Designing a nanobody against ribosomal protein bS6

The target is small ribosomal subunit protein bS6 from the Microgenomates group.

Target sequence: MINTFPFVMIITMRSYELTLILNAGLDKSSQEKVLTKIKKIIDDSGGKMGKVEEWGKRQLSYPIKKQKEGVYLLLTLELEGKEAKKIEEKLKLEESVLRHLLIRKE

Starting nanobody, numbered sequentially rather than by an antibody scheme: EVQLVESGGGLVQTGDSLRLSCAASGSNSDPPLMAWFRQAPGKQRELVARVIFEDLIQYADFAKVRFTISRDTAKQTVYLQMSSLRPEDTAVYYCAVGQSLNGYWGQGTQVTVSS

Modelled complex:
């Protein structure tokens, strides 16, 4: 009788891209703390935060929360599909996040 | 639901310029992400350029010098200005838009660059 020991945990992960506009009034230390909090949100959902592209401070096309500038970040994420909406809801609670866009990559 | 109408493709010669247009219409008339992709025969679809939140513009390496993406928010239209075209730019060019968790694709427009 052959004993098979392997179980393969099949994790159905989707690739996502998250664009963030952060409050430009934050100093670098505060920006790092916000990014760490976002990483924790992703990690707690069972996801994985990948590459972070920092695009820096930019003029906004219109003021958001009375800010005329924002700090742009572009993140790659791997998430279970059911977690994506929950993550968006948590990002809406972050005062330092002026806008977010979470798009599933195909 | 968003509908995309691409135009401006065609047959051109090496060194020519061509302007692609993509008009977005539907329930969301100002999608936060607008992009151009292309797919040459036998190749995977690849990003050419995109604009996010009106301000964040990214180009693929092959496009950085020769192509310019722009958008006209009043017309809900994204453009791809292509200059110094080469035969290797021959592809179907697709317009794409993104809004929260959803992406939409146009039908594509053929660009053929002859030597």
């Amino acid at each position: 009788m052959i004993n098979t020991f392997p179980f393969v945990m099949i994790i159905t992960m989707r690739s996502y891209e998250l664009t963030l506009i952060l409050n430009a009034g934050l100093d670098k230390s505060s920006q790092e703390k916000v990014l760490t909090k976002i990483k924790k949100i992703i990690d707690d959902s069972g996801g994985k935060m990948g590459k972070v592209e920092e695009w820096g401070k930019r003029q906004l096309s219109y003021p958001i929360k009375k800010q005329k500038e924002g700090v742009y970040l572009l993140l790659t994420l791997e998430l279970e599909g059911k977690e994506a909406k929950k993550i968006e809801e948590k990002l809406k609670l972050e005062e330092s996040v002026l806008r977010h866009l979470l798009i599933r990559k195909e | 639901e968003v509908q995309l109408v691409e135009s401006g493709g065609g047959l051109v010669q090496t060194g020519d310029s061509l302007r692609l247009s993509c008009a977005a219409s539907g329930s969301n008339s100002d999608p936060p992400l607008m992009a151009w992709f292309r797919q040459a025969p036998g190749k995977q679809r690849e990003l050419v350029a995109r604009v996010i939140f009106e301000d964040l513009i990214q180009y693929a390496d092959f496009a950085k010098v020769r192509f310019t993406i722009s958008r006209d928010t009043a017309k809900q239209t994204v453009y791809l200005q292509m200059s110094s075209l080469r035969p290797e730019d021959t592809a179907v060019y697709y317009c794409a838009v993104g809004q929260s968790l959803n992406g939409y694709w146009g039908q594509g427009t053929q660009v053929t660059v002859s030597s």

All structures and binding changes described here were computed, and none was observed experimentally.

1. The first design combined Phe53→Asn in CDR2 with Leu101→Ile in CDR3. Phe53 lay against target Thr19, Ile21, Tyr72, Arg99, His100 and Leu101. The binder's own Leu101 met target Tyr16, Ala84, Lys85, Glu88 and Leu102, sharing a backbone hydrogen bond with the last. The prediction was a far worse binder, with no reliable placement on the target. Asparagine probably covered the partly hydrophobic patch poorly, although either mutation could have been responsible.

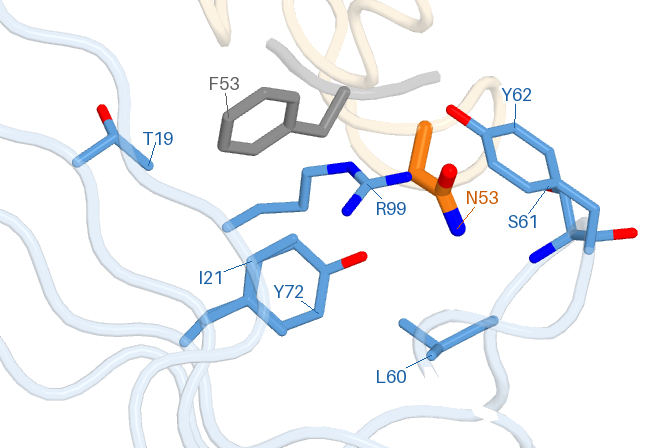
Phe53→Asn near target Thr19, Ile21, Tyr72 and Arg99, with the old side chain gray, the new one orange and target residues blue. Here and below, any dashes link polar atoms that lie close in one sampled model; only those that persist from model to model count as bonds in the text.

2. Asp55→Thr in CDR2 came with Leu101→Gly. Asp55 hydrogen-bonded to target Ser61 and Tyr72, while Leu101 leaned on the helix carrying target Ala84, Lys85 and Glu88. The complex showed essentially unchanged predicted binding, and the parent sequence stayed. Thr55 kept the Tyr72 bond and made a backbone bond to target Arg58, and binder Glu54 bonded to Ser61. Gly101 retained only its backbone bond, so the leucine side chain was either dispensable or compensated for.

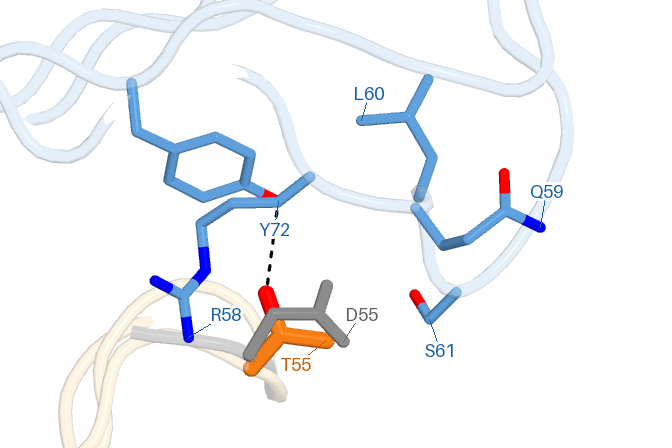
Asp55→Thr beside target Arg58, Ser61 and Tyr72.

3. Leu56→Glu replaced a CDR2 residue resting against target Trp55 and Tyr72. It was predicted to reduce affinity sharply, and no dependable complex emerged. A carboxylate is costly to strip of water and probably made a poor substitute for leucine against two aromatic rings.

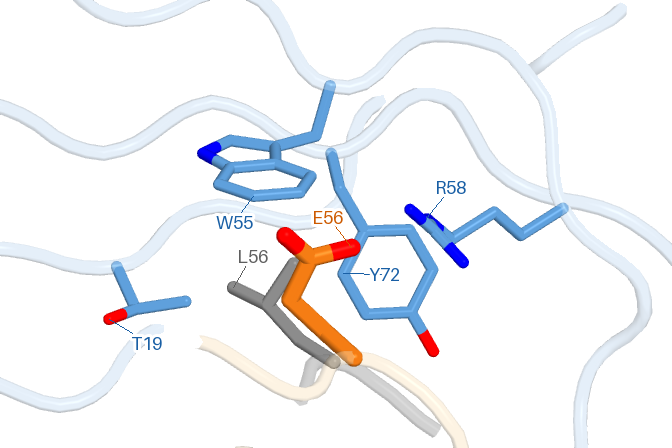
Leu56→Glu near target Trp55 and Tyr72, with the variant laid onto the earlier design's pose.

4. Pro31→Ile in CDR1 was paired with Glu54→Asp in CDR2. Pro31 had no steady contact, whereas Glu54 touched target Ser61 and formed a salt bridge with target Arg99. The variant was predicted to bind more tightly and became the parent sequence. Ile31 also made no steady contact, and the shorter Asp54 lost the bridge and only grazed Ser61. Binder Asp55 gained target Leu60, while Phe53 lost target His100. These shifts did not clearly explain the gain.

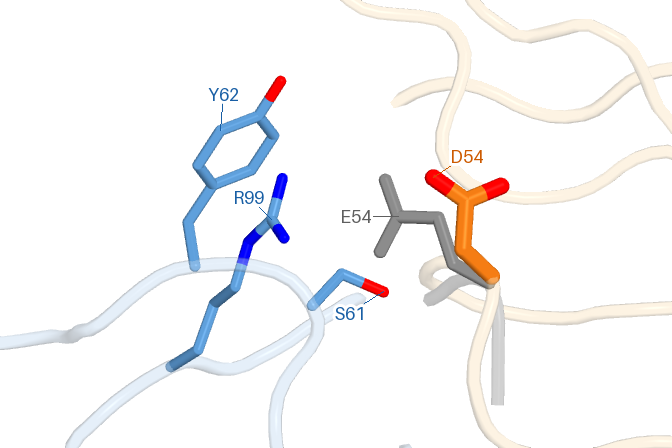
Glu54→Asp near target Ser61, Tyr62 and Arg99.

5. Phe53→Met and Leu101→Phe came next. Phe53 covered target Thr19, Ile21, Arg99 and Leu101, and binder Leu101 met target Ala84, Lys85, Glu88 and Leu102. With both mutations in, predicted affinity fell, and they were dropped. The new residues kept the same partners, but binder Leu33 lost target Leu101. Flexible methionine may have fitted less snugly than the ring, though its effect was not isolated.

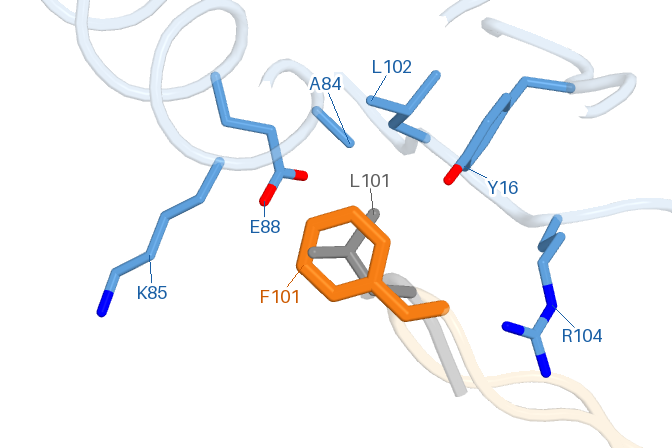
Leu101→Phe against target Ala84, Lys85, Glu88 and Leu102.

6. Asp30→Ser in CDR1 and Arg50→Lys in CDR2 altered residues that formed salt bridges with target Arg99 and Glu17, respectively. The variant behaved as a weaker binder in the model and was set aside. Lys50 preserved its bridge, but Ser30 made no steady contact. Losing the charge opposite Arg99 was a plausible cause, although lysine may also have been an imperfect stand-in for arginine.

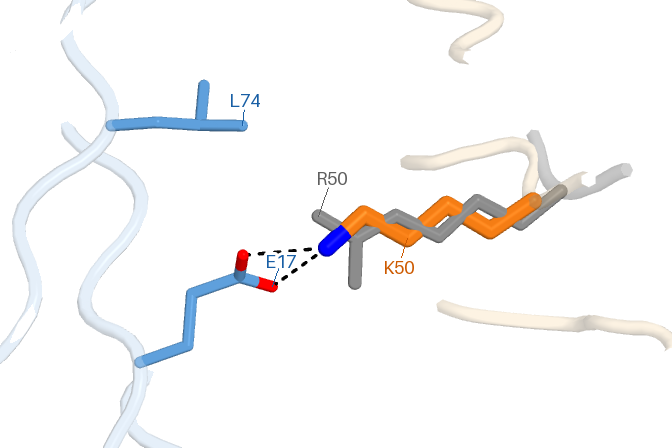
Arg50→Lys near target Glu17 and Leu74.

7. Pro32→Ile in CDR1 accompanied Gln99→Val in CDR3. Pro32 sat against target Leu101, and Gln99 brushed target Leu101, Leu102 and Ile103. The computed result was a much worse binder, without a trustworthy pose. Proline's rigidity may have held CDR1 in shape, but a contribution from valine could not be excluded.

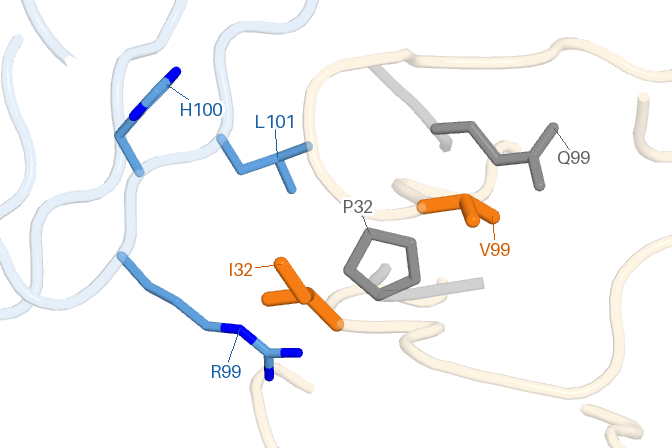
Pro32→Ile and Gln99→Val near target Arg99, His100 and Leu101.

8. Arg50→Ile was combined with Asp54→Gln. Arg50 paired with target Glu17, while Asp54 only skimmed target Ser61. Following these mutations, predicted binding was severely impaired and the nanobody could not be placed reliably. Isoleucine cannot offer Glu17 a countercharge, which seemed the likelier cause, although Gln54 was not tested separately.

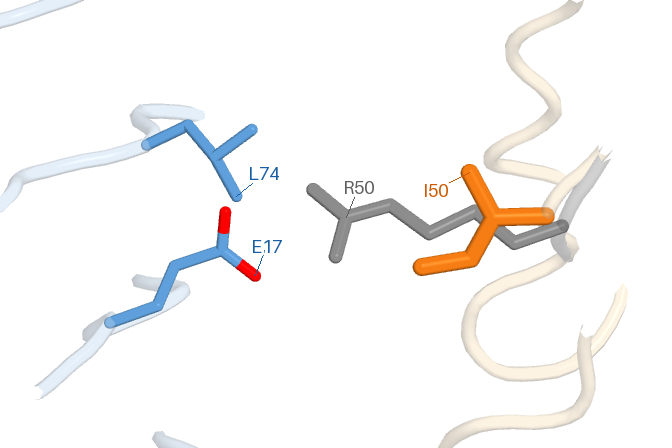
Arg50→Ile near target Glu17 and Leu74, with the variant superimposed on the earlier design's pose.

9. Leu33→Gly in CDR1 came with Phe53→Leu. Leu33 contacted target Leu101 and Ile103, and Phe53 shared target Leu101 while also covering Thr19, Ile21 and Arg99. Incorporating the pair was predicted to cut affinity heavily, leaving no convincing pose. Both mutations removed hydrophobic bulk from the same area, and glycine may also have loosened CDR1.

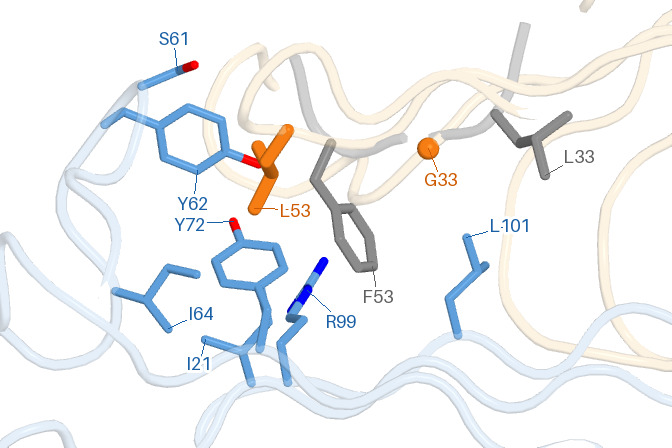
Phe53→Leu and Leu33→Gly near target Ile21, Tyr72, Arg99 and Leu101.

10. Leu33→Ile alone changed the branching of the side chain facing target Leu101 and Ile103. The variant was predicted to bind far less tightly than the parent sequence, and its pose was uncertain. Since the two residues are isomers, shape probably mattered here as well as hydrophobicity. The result also cast suspicion on Gly33 in the preceding design.

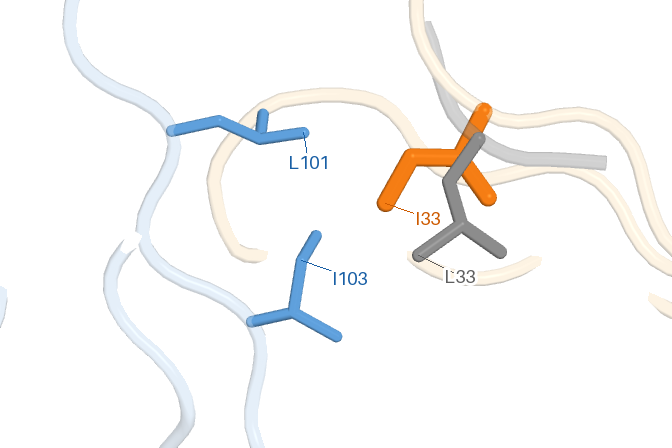
Leu33→Ile facing target Leu101 and Ile103.

11. Asp55→Thr was now paired with Asn102→Arg in CDR3. Asp55 hydrogen-bonded to target Arg58, Ser61 and Tyr72 and touched Leu60, whereas Asn102 had no steady partner. Predicted affinity rose, and both mutations entered the parent sequence. Thr55 kept only the Tyr72 bond, and Arg102 made no steady contact. Binder Phe53, Asp54 and Leu101 gained contact with target Tyr72, Ser61 and Tyr16, respectively. The loops may have settled better, but neither mutation could be credited alone.

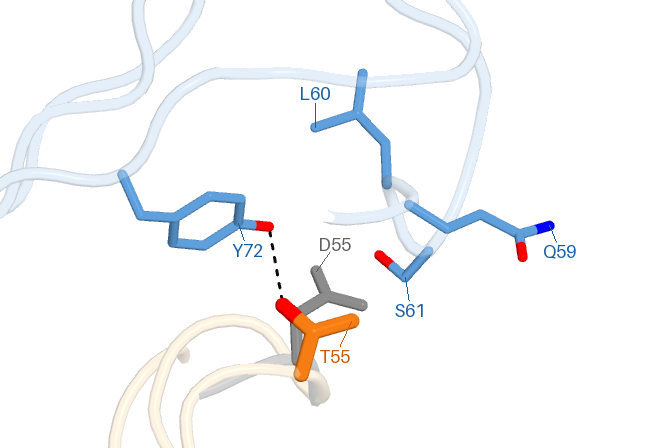
Asp55→Thr beside target Leu60, Ser61 and Tyr72.

12. Asp30→Gln accompanied Ser100→Arg in CDR3. Asp30 formed a salt bridge with target Arg99, and Ser100 hydrogen-bonded to target Glu88. This variant was modelled as a poorer binder and was not kept. Arg100 made a salt bridge with Glu88, but Gln30 had no steady partner, and the recent contacts with target Ser61 and Tyr16 disappeared. As in design 6, neutralizing position 30 coincided with a setback, suggesting that its charge was useful.

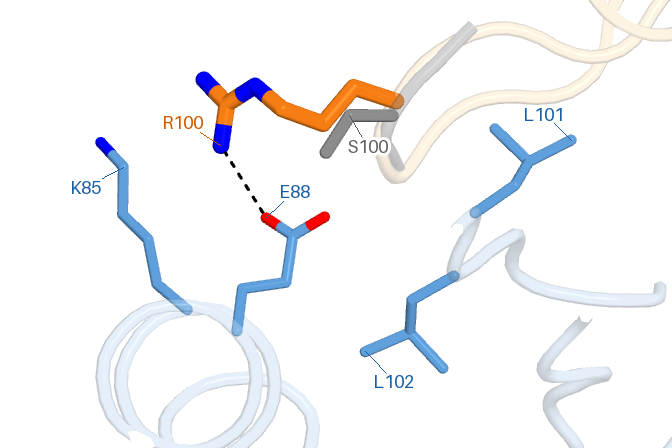
Ser100→Arg near target Lys85 and Glu88.

13. Gly103→Met added a side chain at a CDR3 position with no steady target contact. The prediction was a better binder, and the mutation was carried forward. Met103 reached target Ile103, while binder Leu101 lost target Tyr16. The flexible, nonpolar side chain probably helped by covering hydrophobic surface that glycine could not reach.

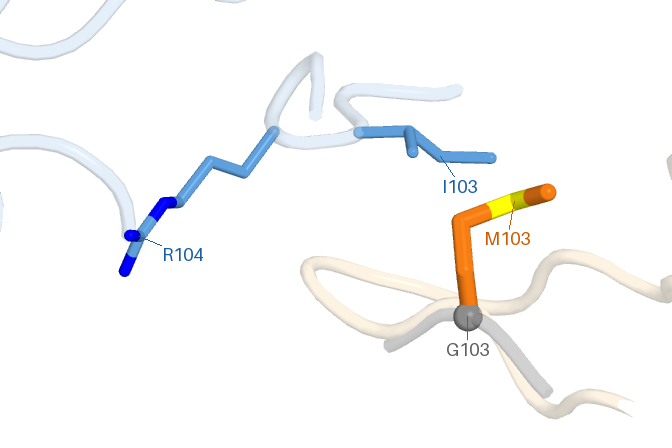
Gly103→Met next to target Ile103 and Arg104.

14. Asn28→Thr changed a CDR1 residue that had no steady partner on the target. Predicted binding remained about the same, so the parent sequence stood. Thr28 made no steady contact either, as might be expected of a modest polar exchange away from the interface.

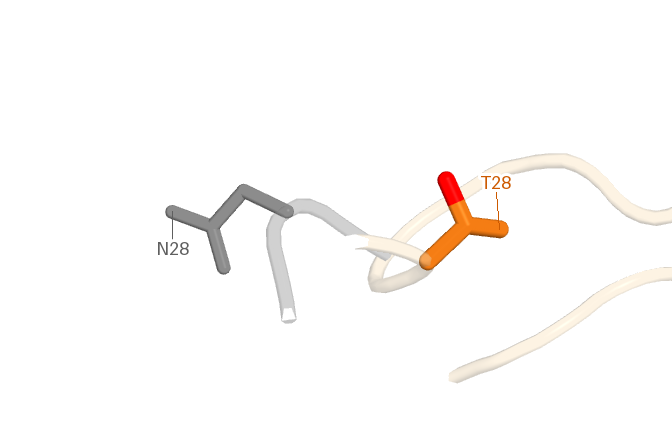
Asn28→Thr, with the old binder laid onto the new pose and no target residue close enough to draw.

15. Ser29→Phe in CDR1 was combined with Gln99→Tyr. Ser29 had no steady contact, and Gln99 lightly touched target Leu101, Leu102 and Ile103. The pair was predicted to boost affinity and joined the parent sequence. Phe29 found no steady partner, and Tyr99 merely grazed Ile103. Binder Leu101 now shared a backbone bond with target Arg104, and framework Trp105 bonded to target Glu106. Meanwhile, binder Phe53, Asp54 and Ser100 lost target Tyr72, Ser61 and Glu88, respectively. Any benefit was probably indirect, perhaps through a repositioned CDR3.

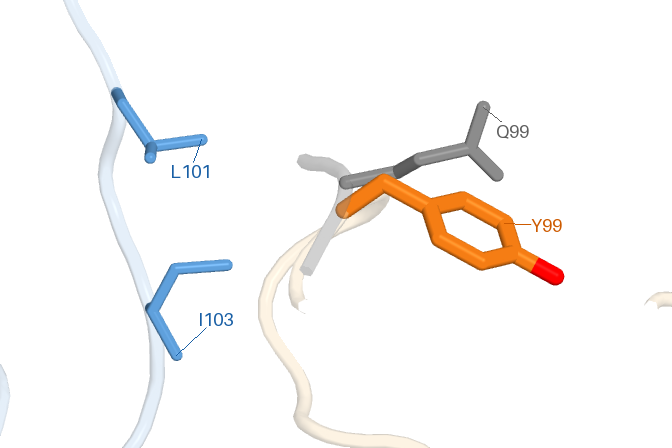
Gln99→Tyr near target Leu101 and Ile103.

16. Leu101→Phe was tried alone, where the leucine met target Ala84, Lys85, Glu88 and Leu102 and shared a backbone bond with Arg104. The variant was predicted to bind about as tightly as the parent sequence, which was retained. Phe101 preserved all these contacts, so the site apparently accepted extra bulk without rewarding it. This pointed toward Met53 as the problem in design 5, though the background had changed.

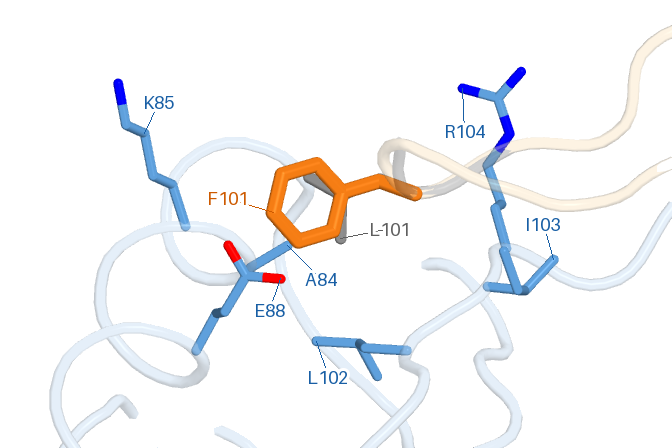
Leu101→Phe near target Ala84, Lys85, Glu88, Leu102 and Arg104.

17. Phe53→Leu, also alone, replaced the ring covering target Thr19, Ile21, Arg99, His100 and Leu101. Predicted affinity held, and the mutation was not adopted. Leu53 lost His100 but kept the rest and added a backbone bond to target Tyr72. Binder Asp54 gained a hydrogen bond to target Ser61 and a salt bridge with Arg99, while Thr55 lost Ser61. The polar gains may have offset the smaller side chain, and an aromatic ring appeared unnecessary here.

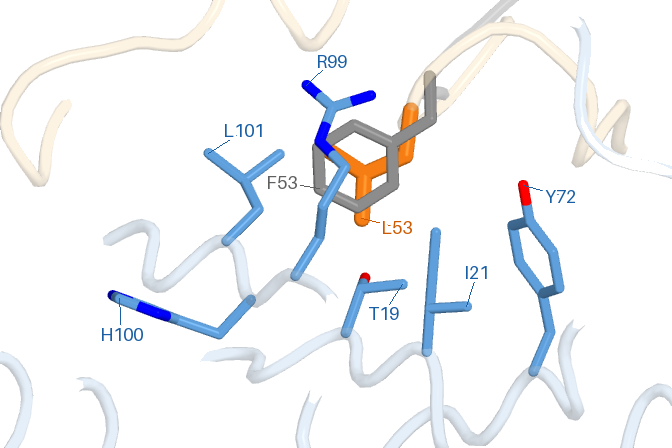
Phe53→Leu among target Thr19, Ile21, Tyr72, Arg99, His100 and Leu101.

18. Gln58→Phe in CDR2 came with Tyr99→Arg. Gln58 rested on target Trp55, and Tyr99 skimmed target Ile103. The variant behaved as a weaker binder in the prediction and was discarded. Phe58 touched target Trp55 and Leu74, while binder Arg99 made only glancing contacts. Binder Asp30 and Ser100 regained target Arg99 and Glu88, but Thr55 shifted toward target Arg58 and lost Ser61 and its Tyr72 bond. The backbone bond to target Arg104 also went, and these losses may have outweighed the gains.

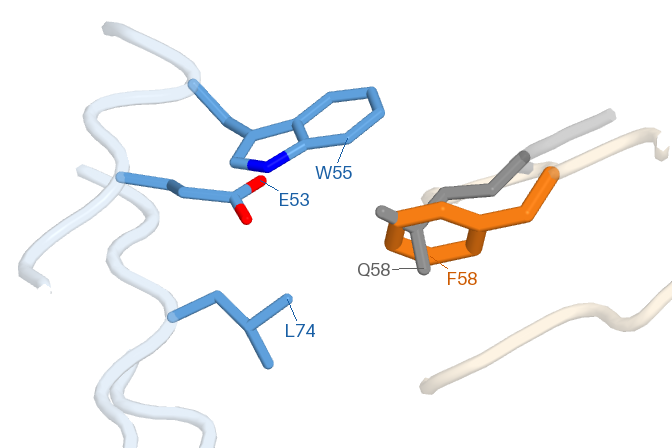
Gln58→Phe near target Glu53, Trp55 and Leu74.

19. Leu33→Ile and Phe53→Ile changed two residues touching target Leu101, with Phe53 also covering Thr19, Ile21, Arg99 and His100. The model gave a worse binder, and the parent sequence stayed. Ile33 kept its contact, but Ile53 lost Thr19 and His100. Binder Asp54 gained a bond to target Ser61, while Leu101 and Trp105 lost target Lys85 and Glu106, respectively. Branching close to the backbone may have suited neither position, though only Ile33 had been tested alone.

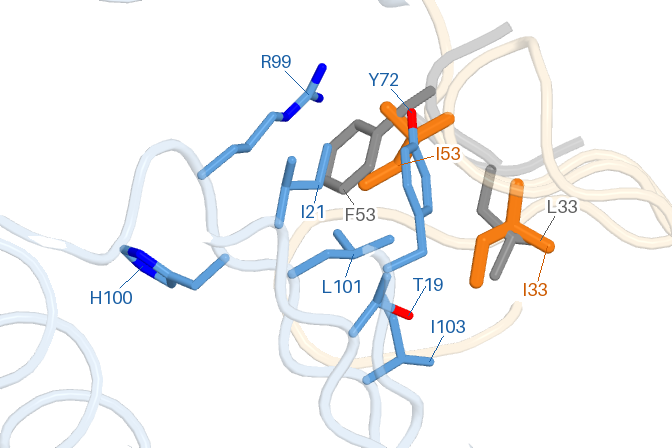
Phe53→Ile and Leu33→Ile near target Thr19, Ile21, Arg99, Leu101 and Ile103.

The best sequence was design 15, carrying Ser29→Phe, Pro31→Ile, Glu54→Asp, Asp55→Thr, Gln99→Tyr, Asn102→Arg and Gly103→Met. It was predicted to bind far better than the starting nanobody, with a confidently modelled interface.

Final sequence: EVQLVESGGGLVQTGDSLRLSCAASGSNFDIPLMAWFRQAPGKQRELVARVIFDTLIQYADFAKVRFTISRDTAKQTVYLQMSSLRPEDTAVYYCAVGYSLRMYWGQGTQVTVSS

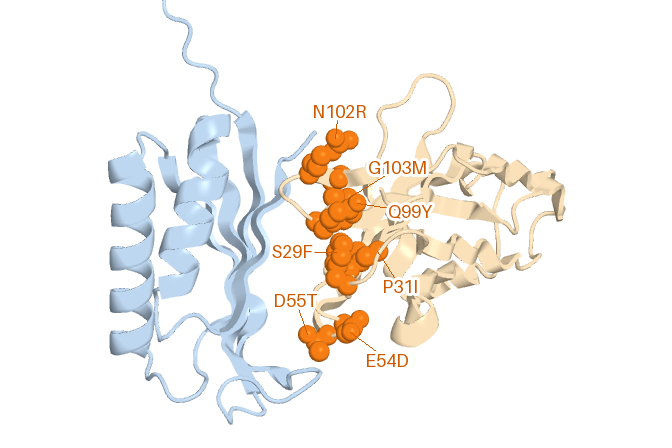
The final complex, with the target pale blue, the binder pale orange and side chains that differ from the start shown as orange spheres.

Overall, the predictions favored hydrophobic coverage of the target's strands. Binder Pro32 and Leu33 sat against target Leu101, Phe53 covered the patch around target Thr19 and Ile21, and Leu56 met target Trp55 and Tyr72. Leucine could substitute at binder position 53. Methionine at binder position 103, reaching target Ile103, was the only gain traceable to one mutation.

Around this core, the predictions favored binder Arg50 opposite target Glu17, a small hydrogen-bonding residue at 55 for target Tyr72, and probably an acid at 30 near target Arg99, although that bridge was absent from the final model. Binder position 101 accepted leucine or phenylalanine against the target helix while keeping its backbone bond to the neighboring strand.

The clearest things to avoid were a negative charge at binder position 56 and isoleucine at 33. Replacing Pro32, removing the charge at 50, or putting asparagine, methionine or isoleucine at 53 also looked unfavorable, though only in paired mutations. An added salt bridge or aromatic contact did not by itself guarantee better predicted binding.